User: How does a nanobody grip a patch where positively charged arginines sit among nonpolar side chains, on helices and an adjoining loop? The target is an ArsR family transcriptional regulator from Actinoplanes xinjiangensis, possibly just one domain of it.

Target: MPELDTAFAALGDPVRRALVTRLSRGDATVGELAEPFGLTQQAISHHIGVLRRSGLIEQRREGTRRPCRLRVDRLSQLGTWIDEQRQAWDDRLDTLDRHLTDGETPR

Starting nanobody: QVQLQESGGGLVQAGGSLRLSCAASGNISDINSMGWYRQAPGKEREFVAAIISYRYTLYADSVKGRFTISRDNAKNTVYLQMNSLKPEDTAVYYCASIVSDYWGQGTQVTVSS

Reply: It has to cover the nonpolar surface while leaving those charges with water or a polar partner. Every structure and binding outcome here is computed, and none is measured. Numbering runs sequentially along each chain, without an antibody scheme. Replacements are always in the nanobody, and each mutant is compared with the parent, the best design so far.

User: What does I31T do in CDR1?

Reply: The starting design has no reliable pose, so I31 has no known partner. Predicted affinity falls with threonine. The mutant is not convincingly placed either, which leaves no contacts to explain the loss, and I31 stays.

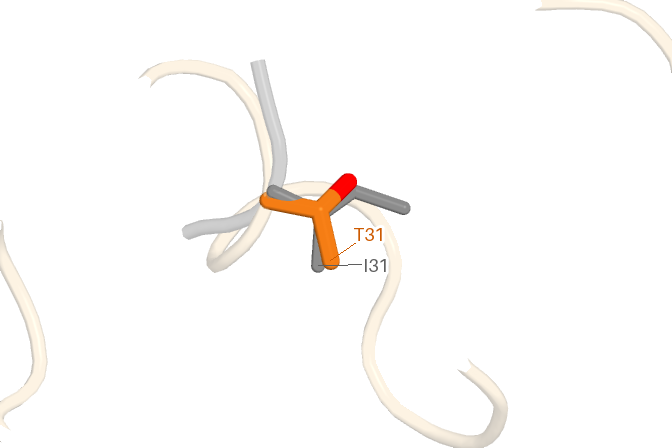
I31T, with no target residue near enough to draw; close-ups show old side chains in gray, new ones in orange and target residues in blue. Each close-up shows one of several predicted models, with close polar atoms joined by dashes; only those that persist from model to model count as bonds in the text.

User: And S53D in CDR2?

Reply: S53 likewise has no contacts to go on. This replacement is predicted to improve binding, and the mutant becomes the parent. A pose now emerges, with D53 forming a salt bridge to the target's R17. Pairing opposite charges plausibly helps settle the loop, though that need not be the only way to hold it.

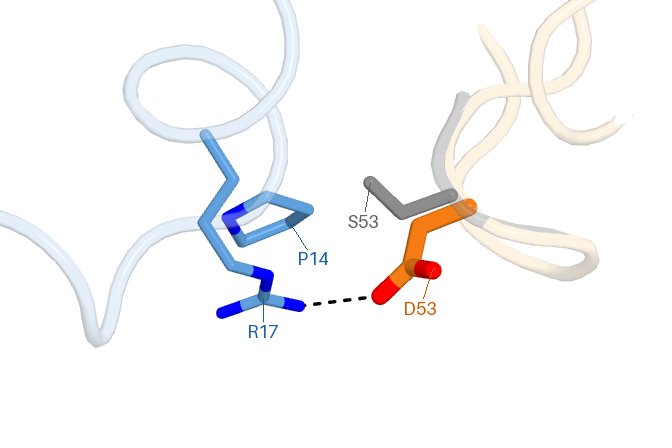
S53D beside the target's P14 and R17.

User: What about L58F, further along CDR2?

Reply: L58 rests against L39 in the target's loop. Phenylalanine is predicted to impair binding, and the pose becomes uncertain. A rigid aromatic ring may be too bulky for this spot. The parent keeps its leucine.

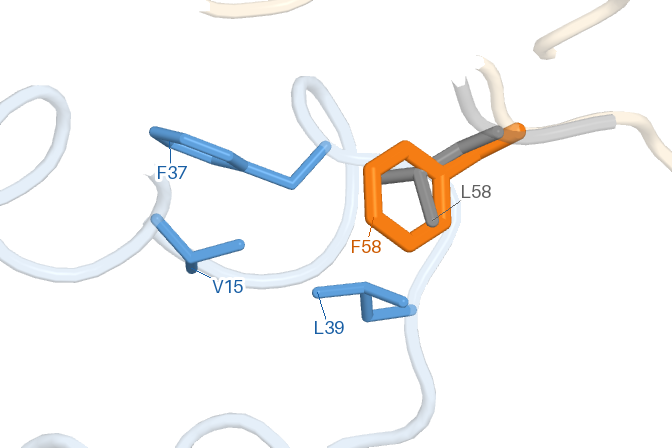
L58F with the target's V15, F37 and L39.

User: How does S29A fare in CDR1?

Reply: S29 makes a hydrogen bond to the target's R25. Predicted affinity holds about level, so the parent is unchanged. Alanine lacks the hydroxyl and only grazes the target's T21 and R25, suggesting that the bond contributes little.

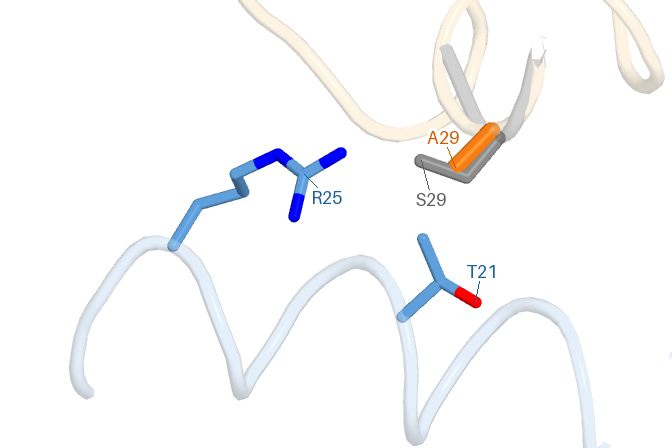
S29A near the target's T21 and R25.

User: What happens next door with D30Y?

Reply: D30 forms a salt bridge with the target's R25. Predicted binding hardly changes, and D30 is retained. Tyrosine lies against the target's T21 and R25, while both the salt bridge and the hydrogen bond from the nanobody's S29 disappear. The new packing may roughly repay those polar losses.

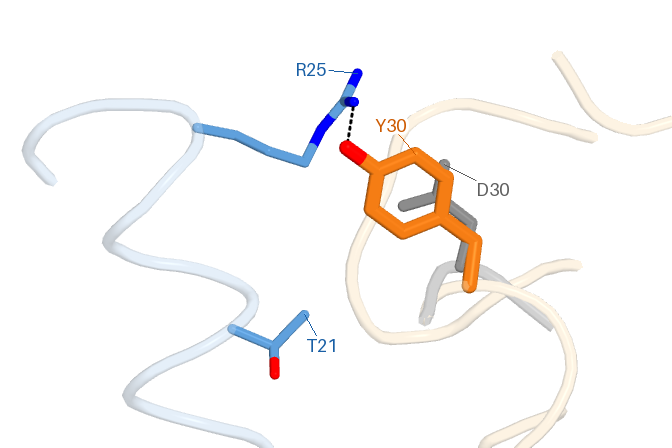
D30Y alongside the target's T21 and R25.

User: What does I98F do in CDR3?

Reply: I98 nestles against the target's P36 and F37. Predicted affinity falls sharply, and the mutant has no dependable pose. Both side chains are nonpolar, so shape is the likely issue: a flat ring may not fit where branched isoleucine does. I98 stays.

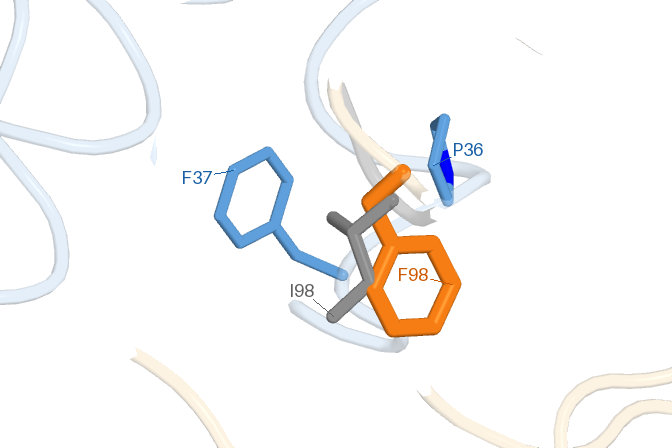
I98F, overlaid on the parent's pose, with the target's P36 and F37.

User: And its neighbor, with V99L?

Reply: V99 sits against A18, T21 and R22 on a target helix. Leucine is predicted to impair binding severely, and confidence in the pose is lost. It adds just one carbon and moves the branch outward, which suggests a tight space suited to valine. The replacement is dropped.

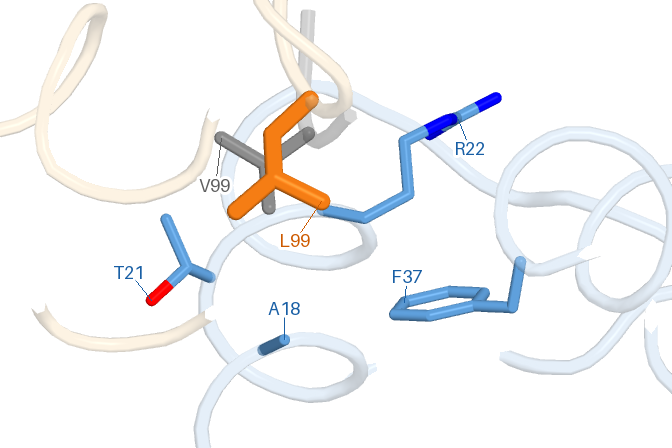
V99L among the target's A18, T21, R22 and F37.

User: What comes of N27F+I52T+R55L+Y56H?

Reply: N27 brushes the target's R25, and R55 has no consistent partner. I52 lies against the target's P14 and F37, and Y56 against P14 and V15. Together the replacements bring a steep fall in predicted affinity, with no trustworthy pose, and none is kept. Threonine and histidine may cover that nonpolar patch poorly, but no single change can be blamed.

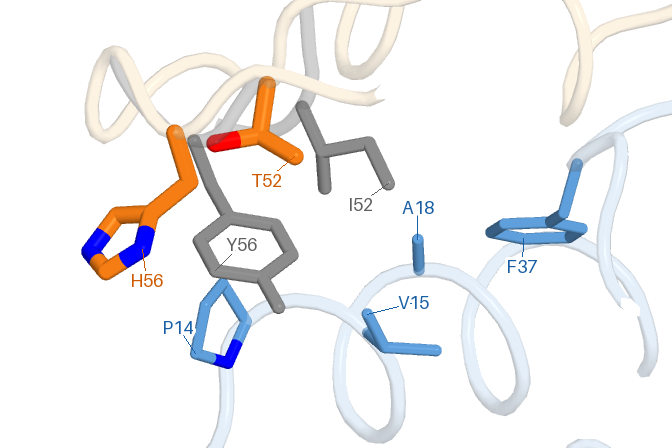
I52T and Y56H, overlaid on the parent's pose, with the target's P14, V15, A18 and F37.

User: How about D30Q+S33H+Y56M+V99Y?

Reply: D30 pairs with the target's R25, and S33 just reaches A18. Y56 covers the target's P14 and V15, while V99 meets A18, T21 and R22. This set is predicted to impair binding greatly and is discarded. Its placement is unresolved. Tyrosine at 99 could cause the crowding suspected for leucine, although the other replacements may contribute.

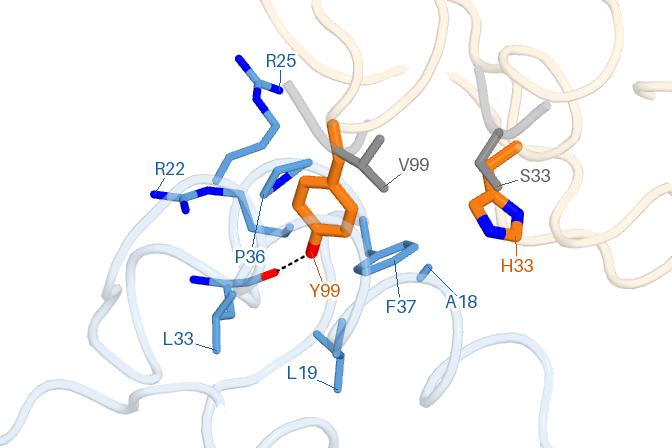
V99Y and S33H with the target's A18, L19, R22, R25, L33, P36 and F37.

User: What does reversing a charge with R55E do?

Reply: R55, in CDR2, makes no lasting contact with the target. Predicted affinity rises, making this mutant the parent. E55 has no stable partner either, so direct contacts do not explain the gain. Exchanging a positive charge for a negative one near the target's R17 may improve the longer-range electrostatics.

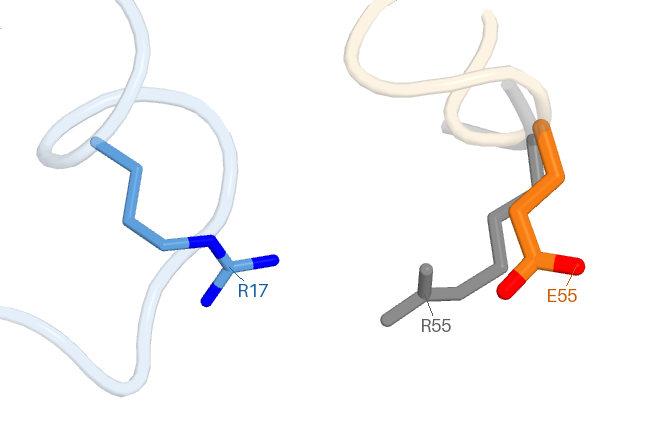
R55E and the target's R17.

User: And S33M+Y56I+I98Y+V99Q?

Reply: S33 lightly touches the target's A18, and Y56 lies over P14 and V15. I98 meets the target's P36 and F37, and V99 meets A18, T21 and R22. Predicted affinity falls a long way, so the parent stands. No credible pose remains. Larger, more polar side chains at 98 and 99 may spoil the close packing, but their effects cannot be separated from the rest.

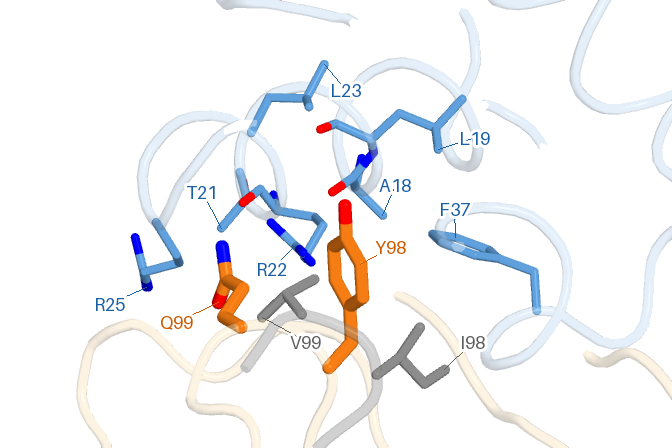
I98Y and V99Q, overlaid on the parent's pose, with the target's A18, L19, T21, R22, L23, R25 and F37.

User: What about T57L+L58N in CDR2?

Reply: T57 has no regular contact, while L58 leans on the target's L39. The pair is predicted to improve binding, and both are carried forward. L57 still has no partner, but N58 hydrogen bonds to the target's backbone at F37 and G38. Packing against the target's P14 also passes from the nanobody's I52 to D53. A compact amide may suit this loop's backbone better than leucine or phenylalanine does, though N58 is not tested without L57.

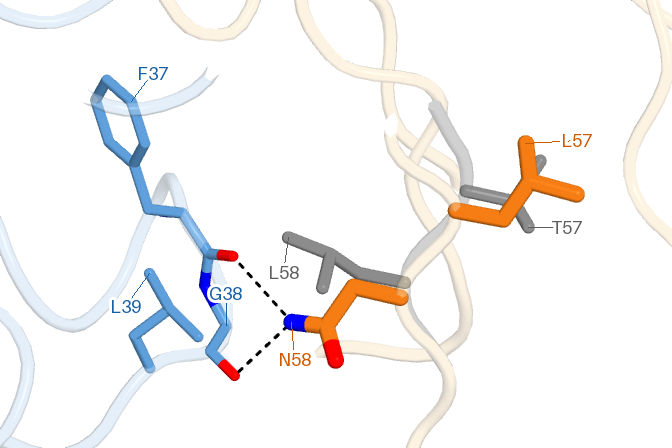
L58N and T57L beside the target's F37, G38 and L39.

User: How does M34I+D101G turn out?

Reply: Neither M34 in CDR1 nor D101 in CDR3 consistently touches the target. Predicted affinity is essentially unchanged, and the pair is not adopted. The new residues make no persistent contacts either, which fits positions with little direct part in the interface.

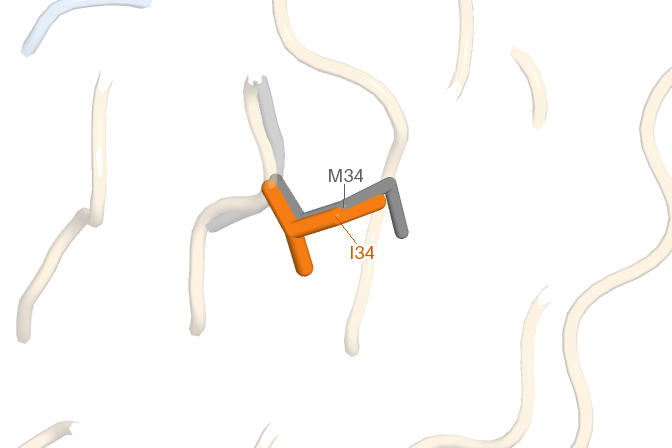
M34I, with no target residue within drawing distance.

User: What is the effect of S29F+D53G?

Reply: S29 hydrogen bonds to the target's R25, while D53 packs against P14 and forms the salt bridge with R17. Predicted binding stays about the same, as does the parent. F29 only skims the target's T21, and G53 has no firm contact. The salt bridge therefore looks dispensable in this setting. Perhaps E55 and N58 now help hold CDR2, or the two replacements offset each other.

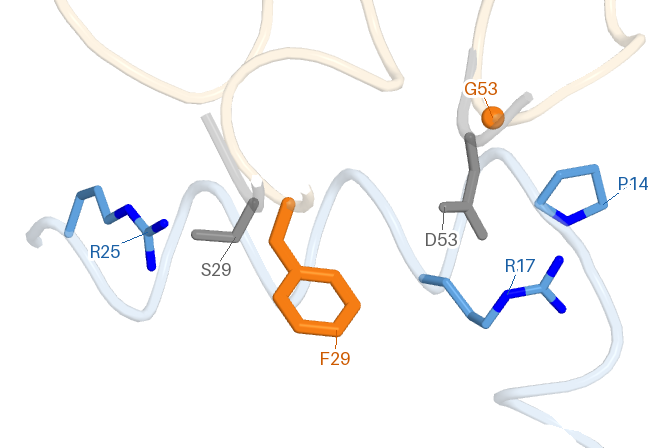
D53G and S29F with the target's P14, R17 and R25.

User: What about D30E alone?

Reply: D30 has its salt bridge to the target's R25. Predicted affinity barely moves, so the parent keeps aspartate. Glutamate preserves the bridge and adds packing against R25, probably through its extra methylene, but that brings no evident benefit by itself.

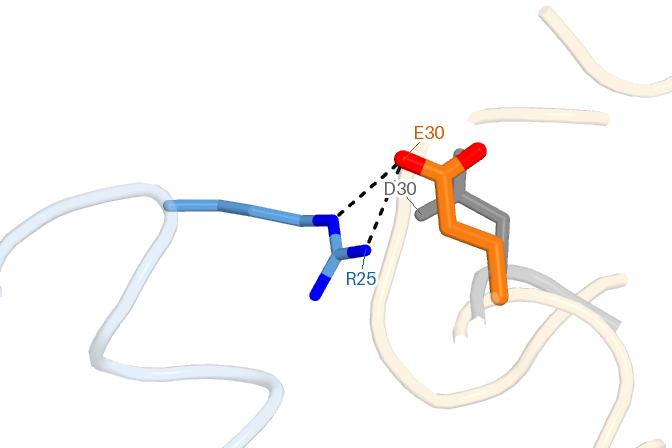
D30E next to the target's R25.

User: And D30E+S33T+M34I+Y54G?

Reply: D30 pairs with the target's R25, S33 glances off A18, and M34 and Y54 have no settled contacts. With this combination predicted affinity rises, and it becomes the parent. E30 both bridges to and packs against the target's R25, and T33 lightly touches A18 and F37. I34 and G54 have no steady partners, and the nanobody's S29 loses its hydrogen bond.

D30E alone and M34I with D101G make little predicted difference, which hints at S33T, Y54G or a joint effect. Threonine might fill a small gap and glycine might relax CDR2, but neither is isolated.

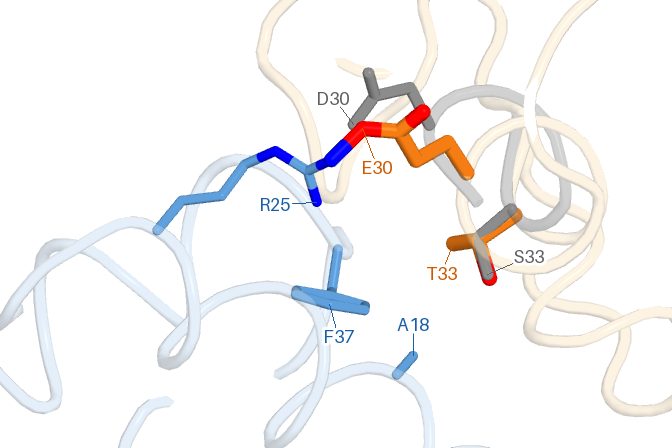
D30E and S33T with the target's A18, R25 and F37.

User: Which design comes out best overall?

Reply: That latest mutant, which carries D30E+S33T+M34I+S53D+Y54G+R55E+T57L+L58N relative to the start. Its predicted binding is far better than the starting nanobody's, although confidence in the modelled interface is only moderate.

Its sequence: QVQLQESGGGLVQAGGSLRLSCAASGNISEINTIGWYRQAPGKEREFVAAIIDGEYLNYADSVKGRFTISRDNAKNTVYLQMNSLKPEDTAVYYCASIVSDYWGQGTQVTVSS

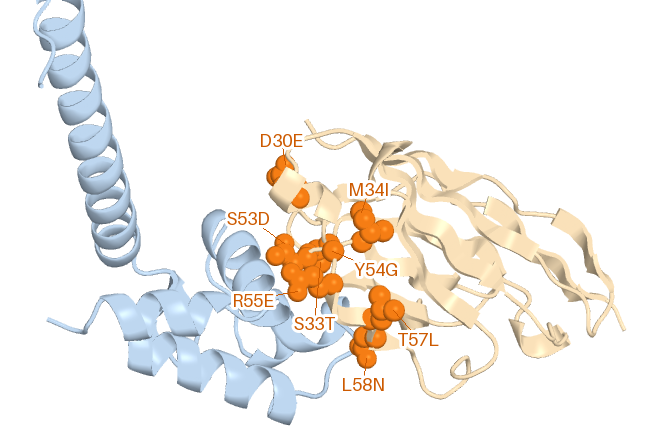
The whole final complex, with the target in pale blue, the nanobody in pale orange and side chains that differ from the start as orange spheres.

User: So what does this target want from a binder?

Reply: The predictions favor a closely fitted nonpolar center. In CDR3, that means I98 against the target's P36 and F37, and V99 against A18, T21 and R22. In CDR2, I52 covers the target's V15 and F37, and Y56 covers P14 and V15, though these two are only ever replaced within groups. The nanobody's framework contributes too: Y37 packs on the target's P36 and hydrogen bonds to its backbone, while F47 lies against F37 and G38.

Around that center, the predictions favor acidic side chains facing the target's arginines. In the final model, the nanobody's D53 and E55 both pair with R17 and pack against P14, while E30 pairs with R25, which S100 also contacts. These individual bridges look negotiable, since tyrosine at 30 is tolerated, as is glycine at 53 alongside S29F. At 58, the favored design has a compact amide that bonds to the target's loop backbone, accompanied by L57.

The predictions argue against arginine at 55, phenylalanine at 58 and, less explicably, threonine at 31. Above all, they argue against enlarging I98 or V99, where even one extra carbon on the valine is predicted to impair binding severely.